Mutating a minibinder against a Rieske domain-containing protein

The target is a Rieske domain-containing protein from Tannerella.

Target sequence: MRKKFYLILFAVFGWLACTEEHPILNYPVDLFLDTQFFDKNIRRGNNLGYQTYTIEDMRERPFEIRATGYGGVLVVRAFDEKCHAFDLACPHENDRAVLISVDQDCITATCPKCKTVYDIRNRNIVGVRIKGVGKFNLRQYPVHENGSKIIIRNY

Starting binder: VAADLRRILRLLRRNPDLSDEVIANYMLYFGRAVRRYPSPEVRRYYEEFWRLYGGRPEVVRIVRELQ

The predicted pose of the binder on its target:
Amino acid sequence: MRKKFYLILFAVFGWLACTEEHPILNYPVDLFLDTQFFDKNIRRGNNLGYQTYTIEDMRERPFEIRATGYGGVLVVRAFDEKCHAFDLACPHENDRAVLISVDQDCITATCPKCKTVYDIRNRNIVGVRIKGVGKFNLRQYPVHENGSKIIIRNY
Amino acid sequence: VAADLRRILRLLRRNPDLSDEVIANYMLYFGRAVRRYPSPEVRRYYEEFWRLYGGRPEVVRIVRELQ
Repeated sequence: MRKKFYLILFAVFGWLACTEEHPILNYPVDLFLDTQFFDKNIRRGNNLGYQTYTIEDMRERPFEIRATGYGGVLVVRAFDEKCHAFDLACPHENDRAVLISVDQDCITATCPKCKTVYDIRNRNIVGVRIKGVGKFNLRQYPVHENGSKIIIRNY
Repeated sequence: VAADLRRILRLLRRNPDLSDEVIANYMLYFGRAVRRYPSPEVRRYYEEFWRLYGGRPEVVRIVRELQ
């Protein structure tokens, strides 16, 4: 009973116990975005490589932006040219009003309160905490791309 | 591509306390970029990254493991 297999099994169960549920609740997300319009917007202006969608955006464009999660949705096109989607709420602060802000380099985003920094562009670490006091990565949402639409829906 | 590599280098210089694992993951992107987009500018940024971080044995080890 106290053999290598017991330690391996205990480590696996310990690993599962250490993967606590993400603090940002899985509120409904439903985005139905036009790929060409999205890609055009992230190549121009101040939002290089990303767009954000908040409740204000939903009010203005309810057919495309139907639900915006807990704090809002960050949609990025990472360096692998795939879309990834995350909640804007800082997982450390866990407050719908405390949102990460994309930094001027458009490579990272930072919580304005706890200063935890997340990568938002590198495929191996997109949405991962790279610096700071936060213990969790960004809350990620599933993304489906079919060539003409970017669909982000968690239900 | 070259602009993104420049931005990453600037990020790394501003954040000297990033872990070797994070640095190594950015290095992997530089390697892919220079292979896919082999311009003189991209190669120059790749060489600069190696000059700055190639002397960190843990960065090199992780890059080799993930390639």

Every structure and outcome here reflects a computed view of the interface, not a laboratory measurement.

With the starting binder as the current lead, what does Asp17Thr/Asn25Thr do? It brings a large predicted loss. In the lead, the binder's loop residue Asp17 forms a salt bridge with target Lys131, while Asn25 in helix 2 hydrogen-bonds to target Asn122 and Asn124 and rests against Ile125. The variant has no reliable placement on the target. Threonine lacks both aspartate's charge and asparagine's amide, so either mutation could be responsible.

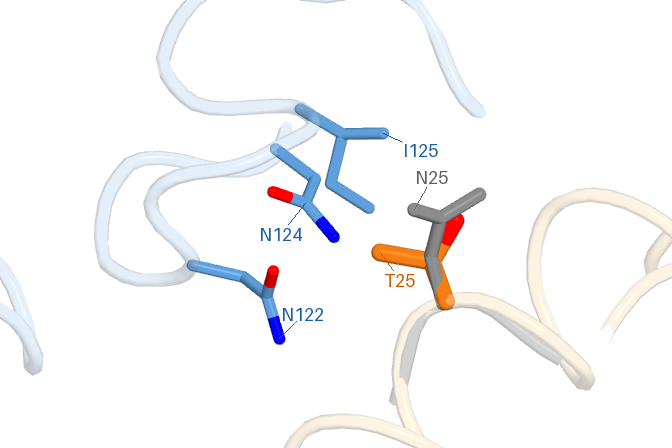
Asn25Thr near target Asn122, Asn124 and Ile125, with the variant laid onto the earlier pose, the old side chain gray, the new one orange and target residues blue. The close-ups each come from a single predicted structure, whose polar contacts are dashed; the text goes by what most predictions agree on, which may be fewer bonds.

How does Val22Phe, in helix 2, compare with the current lead? It ranks far lower. The binder's valine sits against target Ile130, and with phenylalanine the binding position becomes uncertain. Both side chains are hydrophobic, so the likely difficulty is fitting a large, rigid ring where a compact branched group sits.

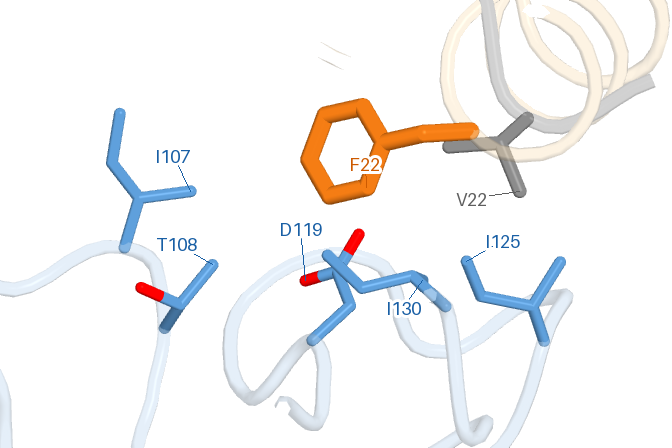
Val22Phe among target Ile107, Thr108, Asp119, Ile125 and Ile130.

What follows from Leu28His, further along helix 2? Predicted affinity decreases. The binder's Leu28 only grazes target Asn124, yet the histidine variant cannot be placed with confidence. So slight a contact does not explain the loss.

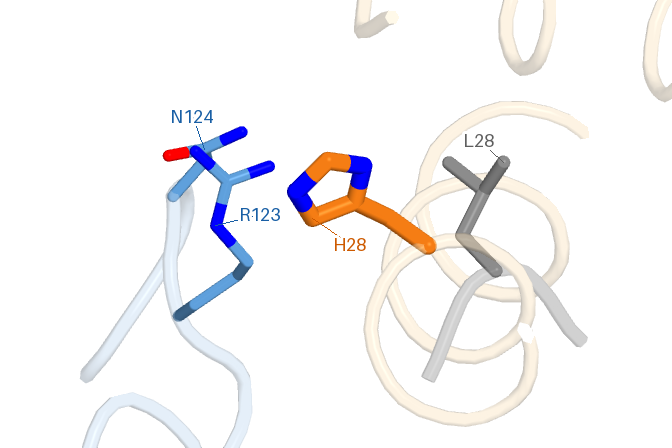
Leu28His beside target Arg123 and Asn124.

Does Val22Gln help or hurt? It is predicted to be very harmful. The valine that meets target Ile130 gives way to a longer, polar side chain, and no dependable complex emerges. Burying an amide without hydrogen-bond partners is costly. Taken with the phenylalanine result, this suggests that the position suits something both compact and nonpolar.

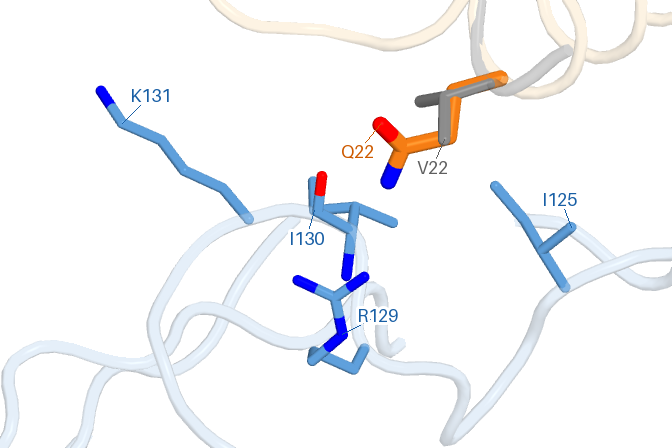
Val22Gln laid onto the earlier pose, with target Ile125, Arg129, Ile130 and Lys131.

What happens with Leu11Tyr/Leu28Val? Computed binding goes up sharply, and this variant becomes the current lead. In helix 1, Tyr11 keeps leucine's contacts with target Ile107 and Thr108, reaches Ile130 and hydrogen-bonds to Asp119. Tyrosine plausibly suits this spot because its ring can cover nonpolar surface while its hydroxyl meets a carboxylate. Val28 lies against target Arg123, whereas leucine only brushed Asn124.

The binder also shifts. Its Glu21 and Val22 now touch target Ile125, and Val22 gains a backbone hydrogen bond to target Asn122. In exchange, binder Arg7, Ile8 and Asp17 lose their packing against target Asp105, Ile107 and Lys131, respectively. The gain cannot be assigned to either mutation alone.

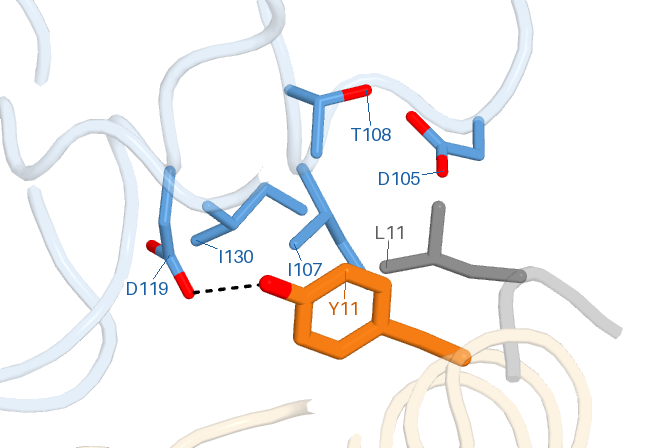
Leu11Tyr with target Asp105, Ile107, Thr108, Asp119 and Ile130.

Where does Tyr11Phe/Leu66Phe stand against this lead? It ranks lower. Phe11 touches the same target residues, Ile107, Thr108 and Ile130, but has no hydroxyl to offer Asp119. Binder Tyr26 also loses its hydrogen bond to the backbone of target Asn122. In helix 4, Phe66 settles against target Asn124, which leucine hardly reached. The missing hydroxyl is a reasonable explanation, although the second mutation prevents a clean test.

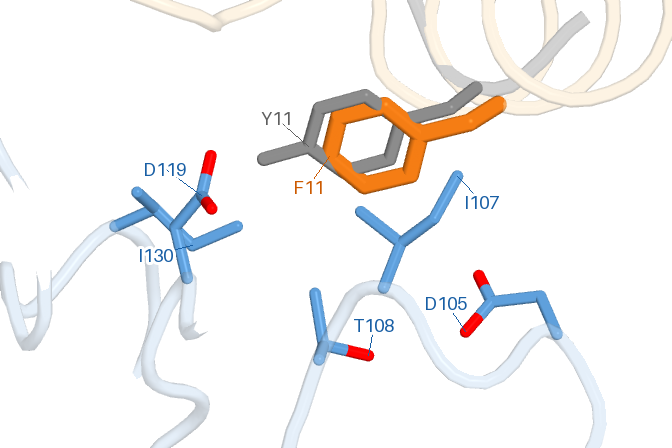
Tyr11Phe with target Asp105, Ile107, Thr108, Asp119 and Ile130.

What does the charge reversal Arg32Glu do in helix 2? It yields a predicted gain and is carried forward. Arg32 makes only glancing contact with target Asp80, and Glu32 does the same with target Arg123. One turn along the helix, binder Arg36 gains a salt bridge to target Glu81. An acid is probably more welcome than another positive charge near target Arg123, and it may also help orient the binder's Arg36.

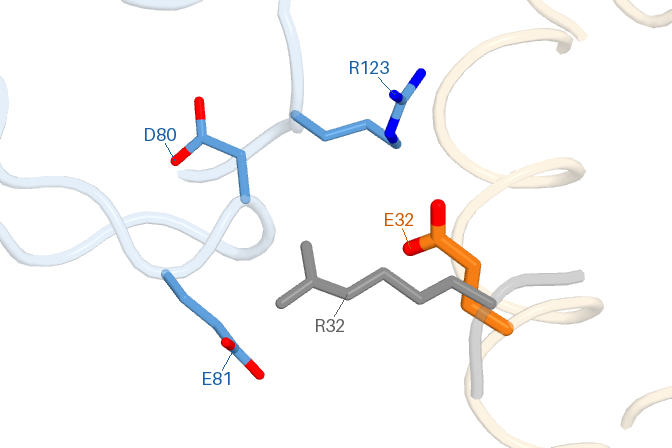
Arg32Glu near target Asp80, Glu81 and Arg123.

How does Val22Ile fare? It is predicted to be harmless, ranking about level with the current lead, which keeps its valine. Isoleucine preserves the backbone hydrogen bond to target Asn122 and the packing against Ile125, while binder Arg7 regains contact with target Asp105. This fits a preference for branched aliphatic side chains here, though phenylalanine and glutamine were tried before the binder shifted.

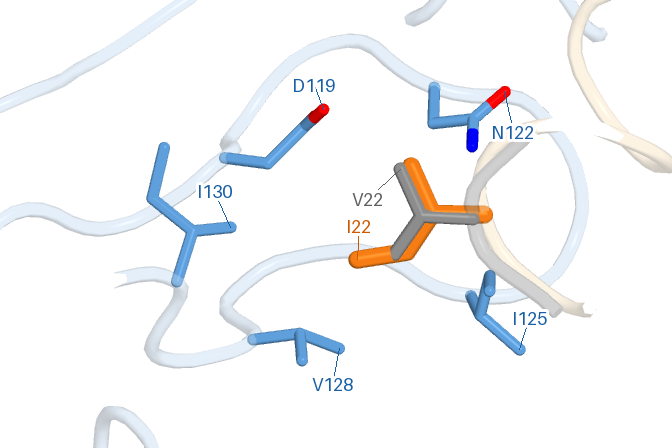
Val22Ile among target Asp119, Asn122, Ile125, Val128 and Ile130.

What is the effect of Ile8Lys/Leu18Lys? Predicted affinity decreases steeply. In the lead, Ile8 of helix 1 leans on target Phe79, and Leu18 in the following loop leans on target Ile130. With the lysines, the binder finds no convincing position. Putting charges against these oily side chains probably carries a cost in lost hydration, but the share of each mutation is unknown.

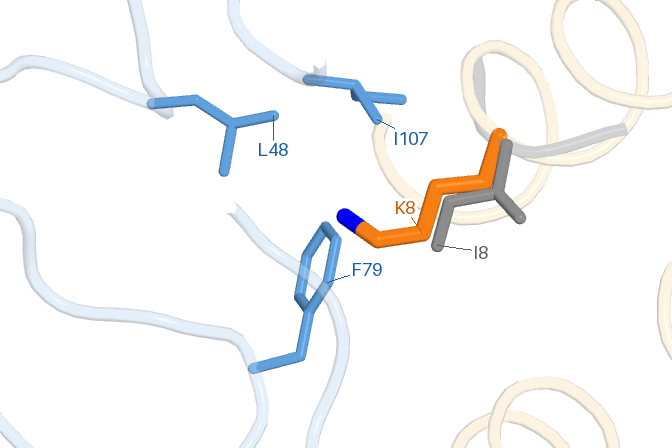
Ile8Lys laid onto the earlier pose, with target Leu48, Phe79 and Ile107.

And what of Leu18Tyr/Leu66Gly? The predicted loss is large, and the arrangement of the complex is uncertain. Tyrosine may be too bulky where the binder's Leu18 meets target Ile130. Leu66 only skims target Arg123 and Asn124, but glycine tends to destabilize helices and could weaken the binder's own fold. Either effect, or both, may be at work.

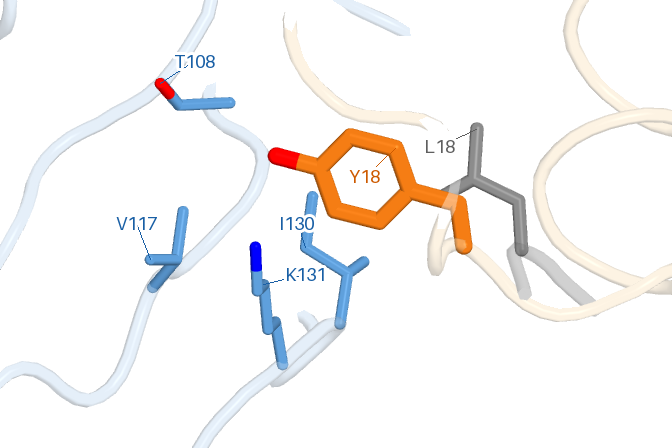
Leu18Tyr near target Thr108, Val117, Ile130 and Lys131.

Asn25Asp exchanges an amide for an acid of nearly the same shape, so what happens? Computed binding goes far down. In the lead, Asn25 hydrogen-bonds to target Arg123 and Asn124 and nestles against Arg123 and Ile125, whereas the variant has no trustworthy pose. An acid might look attractive beside arginine, but a carboxylate cannot donate a hydrogen bond. This target loop seems to need the neutral amide, which also fits the earlier loss with threonine in a pair.

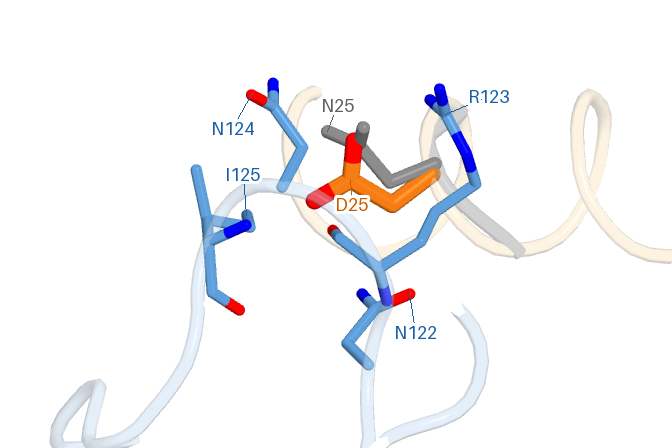
Asn25Asp laid onto the earlier pose, with target Asn122, Arg123, Asn124 and Ile125.

How do the loop mutations Asn15Tyr/Arg56Asn affect the design? Predicted affinity increases, and both pass into the current lead. Asn15 hydrogen-bonds to target Lys131, whereas Tyr15 spreads across Val117, Ile130 and Lys131. Binder Ile8 also recovers its contact with target Ile107. Position 56 has no lasting contact with the target in either form. Trading a polar contact for broader packing is a plausible source of the gain, but neither mutation is tested alone.

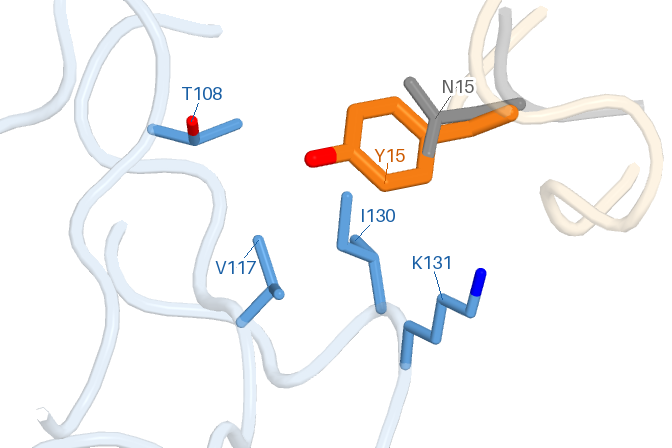
Asn15Tyr with target Thr108, Val117, Ile130 and Lys131.

What comes of Arg14Tyr/Glu21Asp? The variant ranks far lower. Arg14 in helix 1 scarcely reaches target Asp105, and Glu21 in helix 2 lies against target Ile125. After the mutations, the binder cannot be reliably positioned. The shorter aspartate may offer that isoleucine less nonpolar surface, but the contacts do not settle which mutation matters.

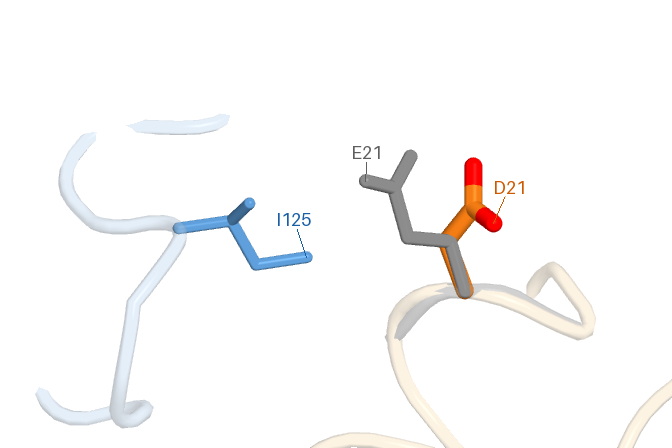
Glu21Asp laid onto the earlier pose, beside target Ile125.

What does Leu18Arg do by itself? It is predicted to be harmful. Arg18 still touches target Ile130, and binder Tyr11 adds packing against target Asp119, but binder Ile8 and Val22 lose touch with target Ile107 and Ile125, respectively. Arginine's carbon chain appears to be an imperfect substitute for leucine. Together with the lysine and tyrosine pairs, this points toward a medium-sized nonpolar side chain at this position.

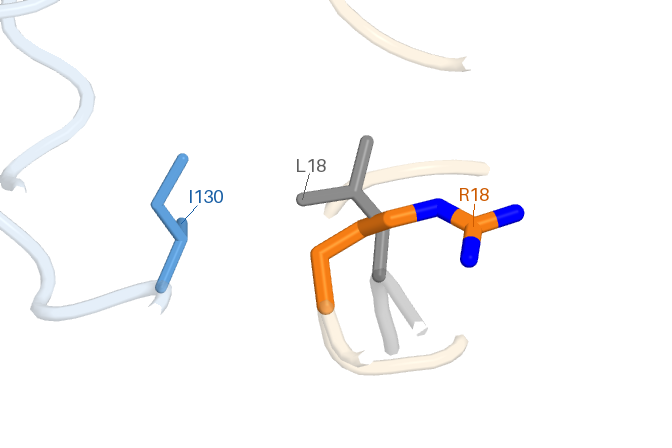
Leu18Arg beside target Ile130.

How does Glu21Leu/Val28Tyr, with both mutations in helix 2, compare? It gives a large predicted loss. Leu21 and Tyr28 keep their respective target partners, Ile125 and Arg123, and binder Tyr29 gains contacts with target Asp80 and Arg123, including a hydrogen bond to the latter's backbone. However, binder Ile8 parts from target Ile107, binder Asn25 from target Ile125, and the salt bridge from binder Arg36 to target Glu81 breaks. The new contacts seem to come at the expense of the wider fit.

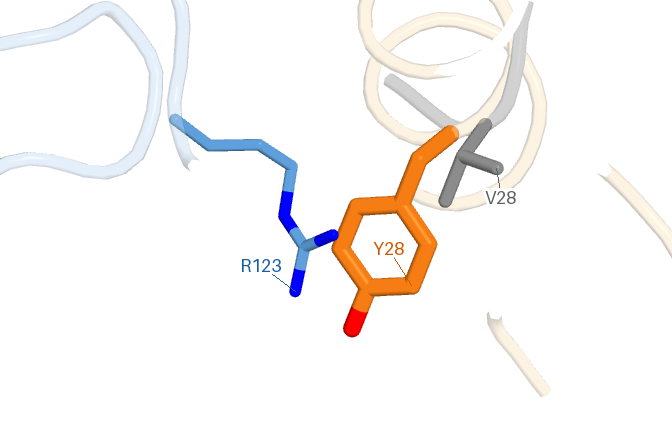
Val28Tyr beside target Arg123.

Which way does Arg36Tyr/Leu66Arg move the design? Computed binding goes down. Tyrosine in helix 2 cannot maintain the salt bridge to target Glu81, and neither new side chain holds a steady contact with the target. Binder Glu32 now pairs with target Arg123, but binder Asn25 loses its hydrogen bond to that residue, and binder Ile8 leaves target Ile107. The new salt bridge apparently does not make up for what is lost.

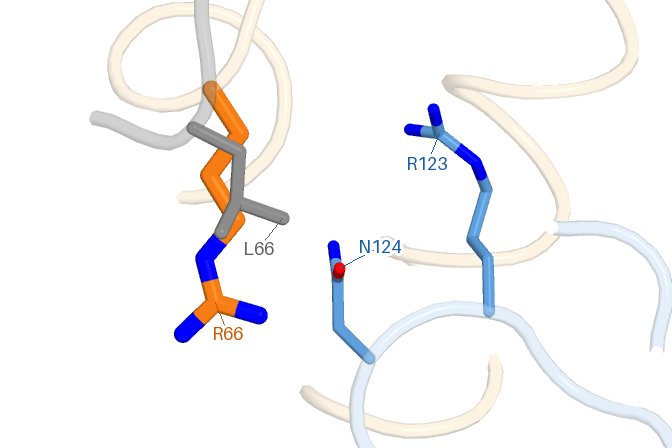
Leu66Arg with target Arg123 and Asn124.

What is the result of Arg7Tyr/Leu66Gln? Predicted affinity decreases. Arg7 in helix 1 lies along target Leu48 and Ile107, whereas Tyr7 makes only faint contact with Ile107. Gln66 adds hydrogen bonds to target Arg123 and Asn124, so extra hydrogen bonds do not guarantee a better design. Arginine's long, flexible chain may follow this nonpolar surface better than a ring does, although removing Leu66 could carry its own cost.

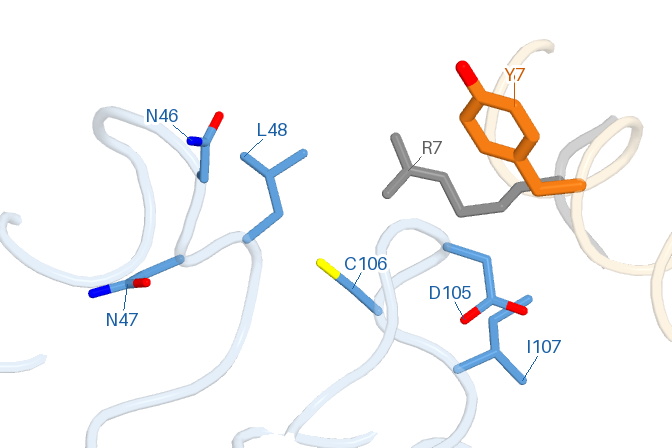
Arg7Tyr near target Asn46, Asn47, Leu48, Asp105, Cys106 and Ile107.

How does Arg7Met/Tyr15His fare against the current lead? It ranks much lower. Met7 touches target Ile107 but not Leu48, and His15 hydrogen-bonds to target Lys131 in place of tyrosine's broad packing. The binder shifts, bringing its Tyr11 to target Asp105, its Val22 to target Ile130 and its Asp17 into a salt bridge with target Lys131. Meanwhile, binder Tyr11, Val22 and Asn25 lose their hydrogen bonds to target Asp119, Asn122 and Arg123, respectively. Reduced packing at either mutated site may let the binder slide away from these partners.

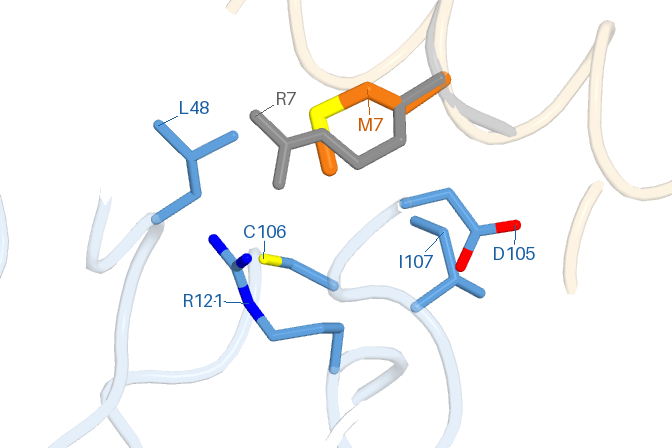
Arg7Met with the old binder laid onto the new pose, near target Leu48, Asp105, Cys106, Ile107 and Arg121.

The best design overall carries Leu11Tyr/Asn15Tyr/Leu28Val/Arg32Glu/Arg56Asn. It ranks far higher than the starting binder, and its interface is predicted with confidence.

Final sequence: VAADLRRILRYLRRYPDLSDEVIANYMVYFGEAVRRYPSPEVRRYYEEFWRLYGGNPEVVRIVRELQ

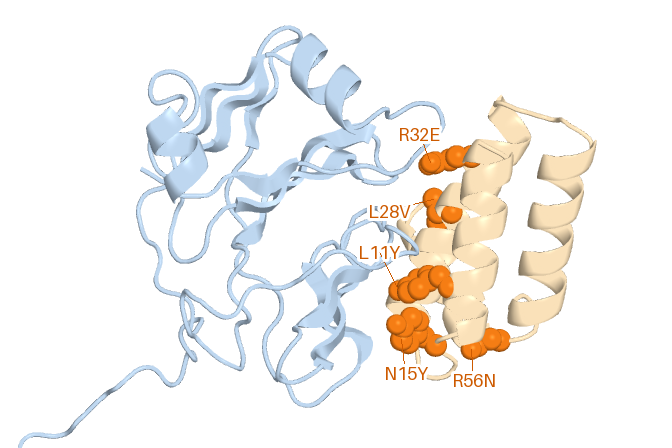
The whole final complex, with the target pale blue, the binder pale orange and the side chains that differ from the start as orange spheres.

The predictions favor a binder that covers this target's nonpolar surface with helix 1 and the following loop. Binder Asp4, Arg7 and Ile8, joined by Tyr26 and Tyr29 from helix 2, cover the patch formed by target Leu48, Phe79 and Ile107. Tyrosines at binder positions 11 and 15 and leucine at 18 gather around target Ile130, and both Tyr11 and Tyr26 hydrogen-bond to target Asp119. Much of this evidence comes from paired mutations, and positions 4, 26 and 29 are never varied.

Along helix 2, the predictions favor a close fit to the target loop from Asn122 to Ile125. Single mutations support valine or isoleucine at binder position 22, asparagine at 25 and glutamate over arginine at 32. Paired mutations give weaker support to Glu21, Val28 and an Arg36 that can reach target Glu81. The changes to avoid are a ring or polar side chain at 22, an acid at 25 and a positive charge at 18, and, less certainly, a charge at 8, a ring at 7, 18 or 28, and loss of the hydroxyl at 11.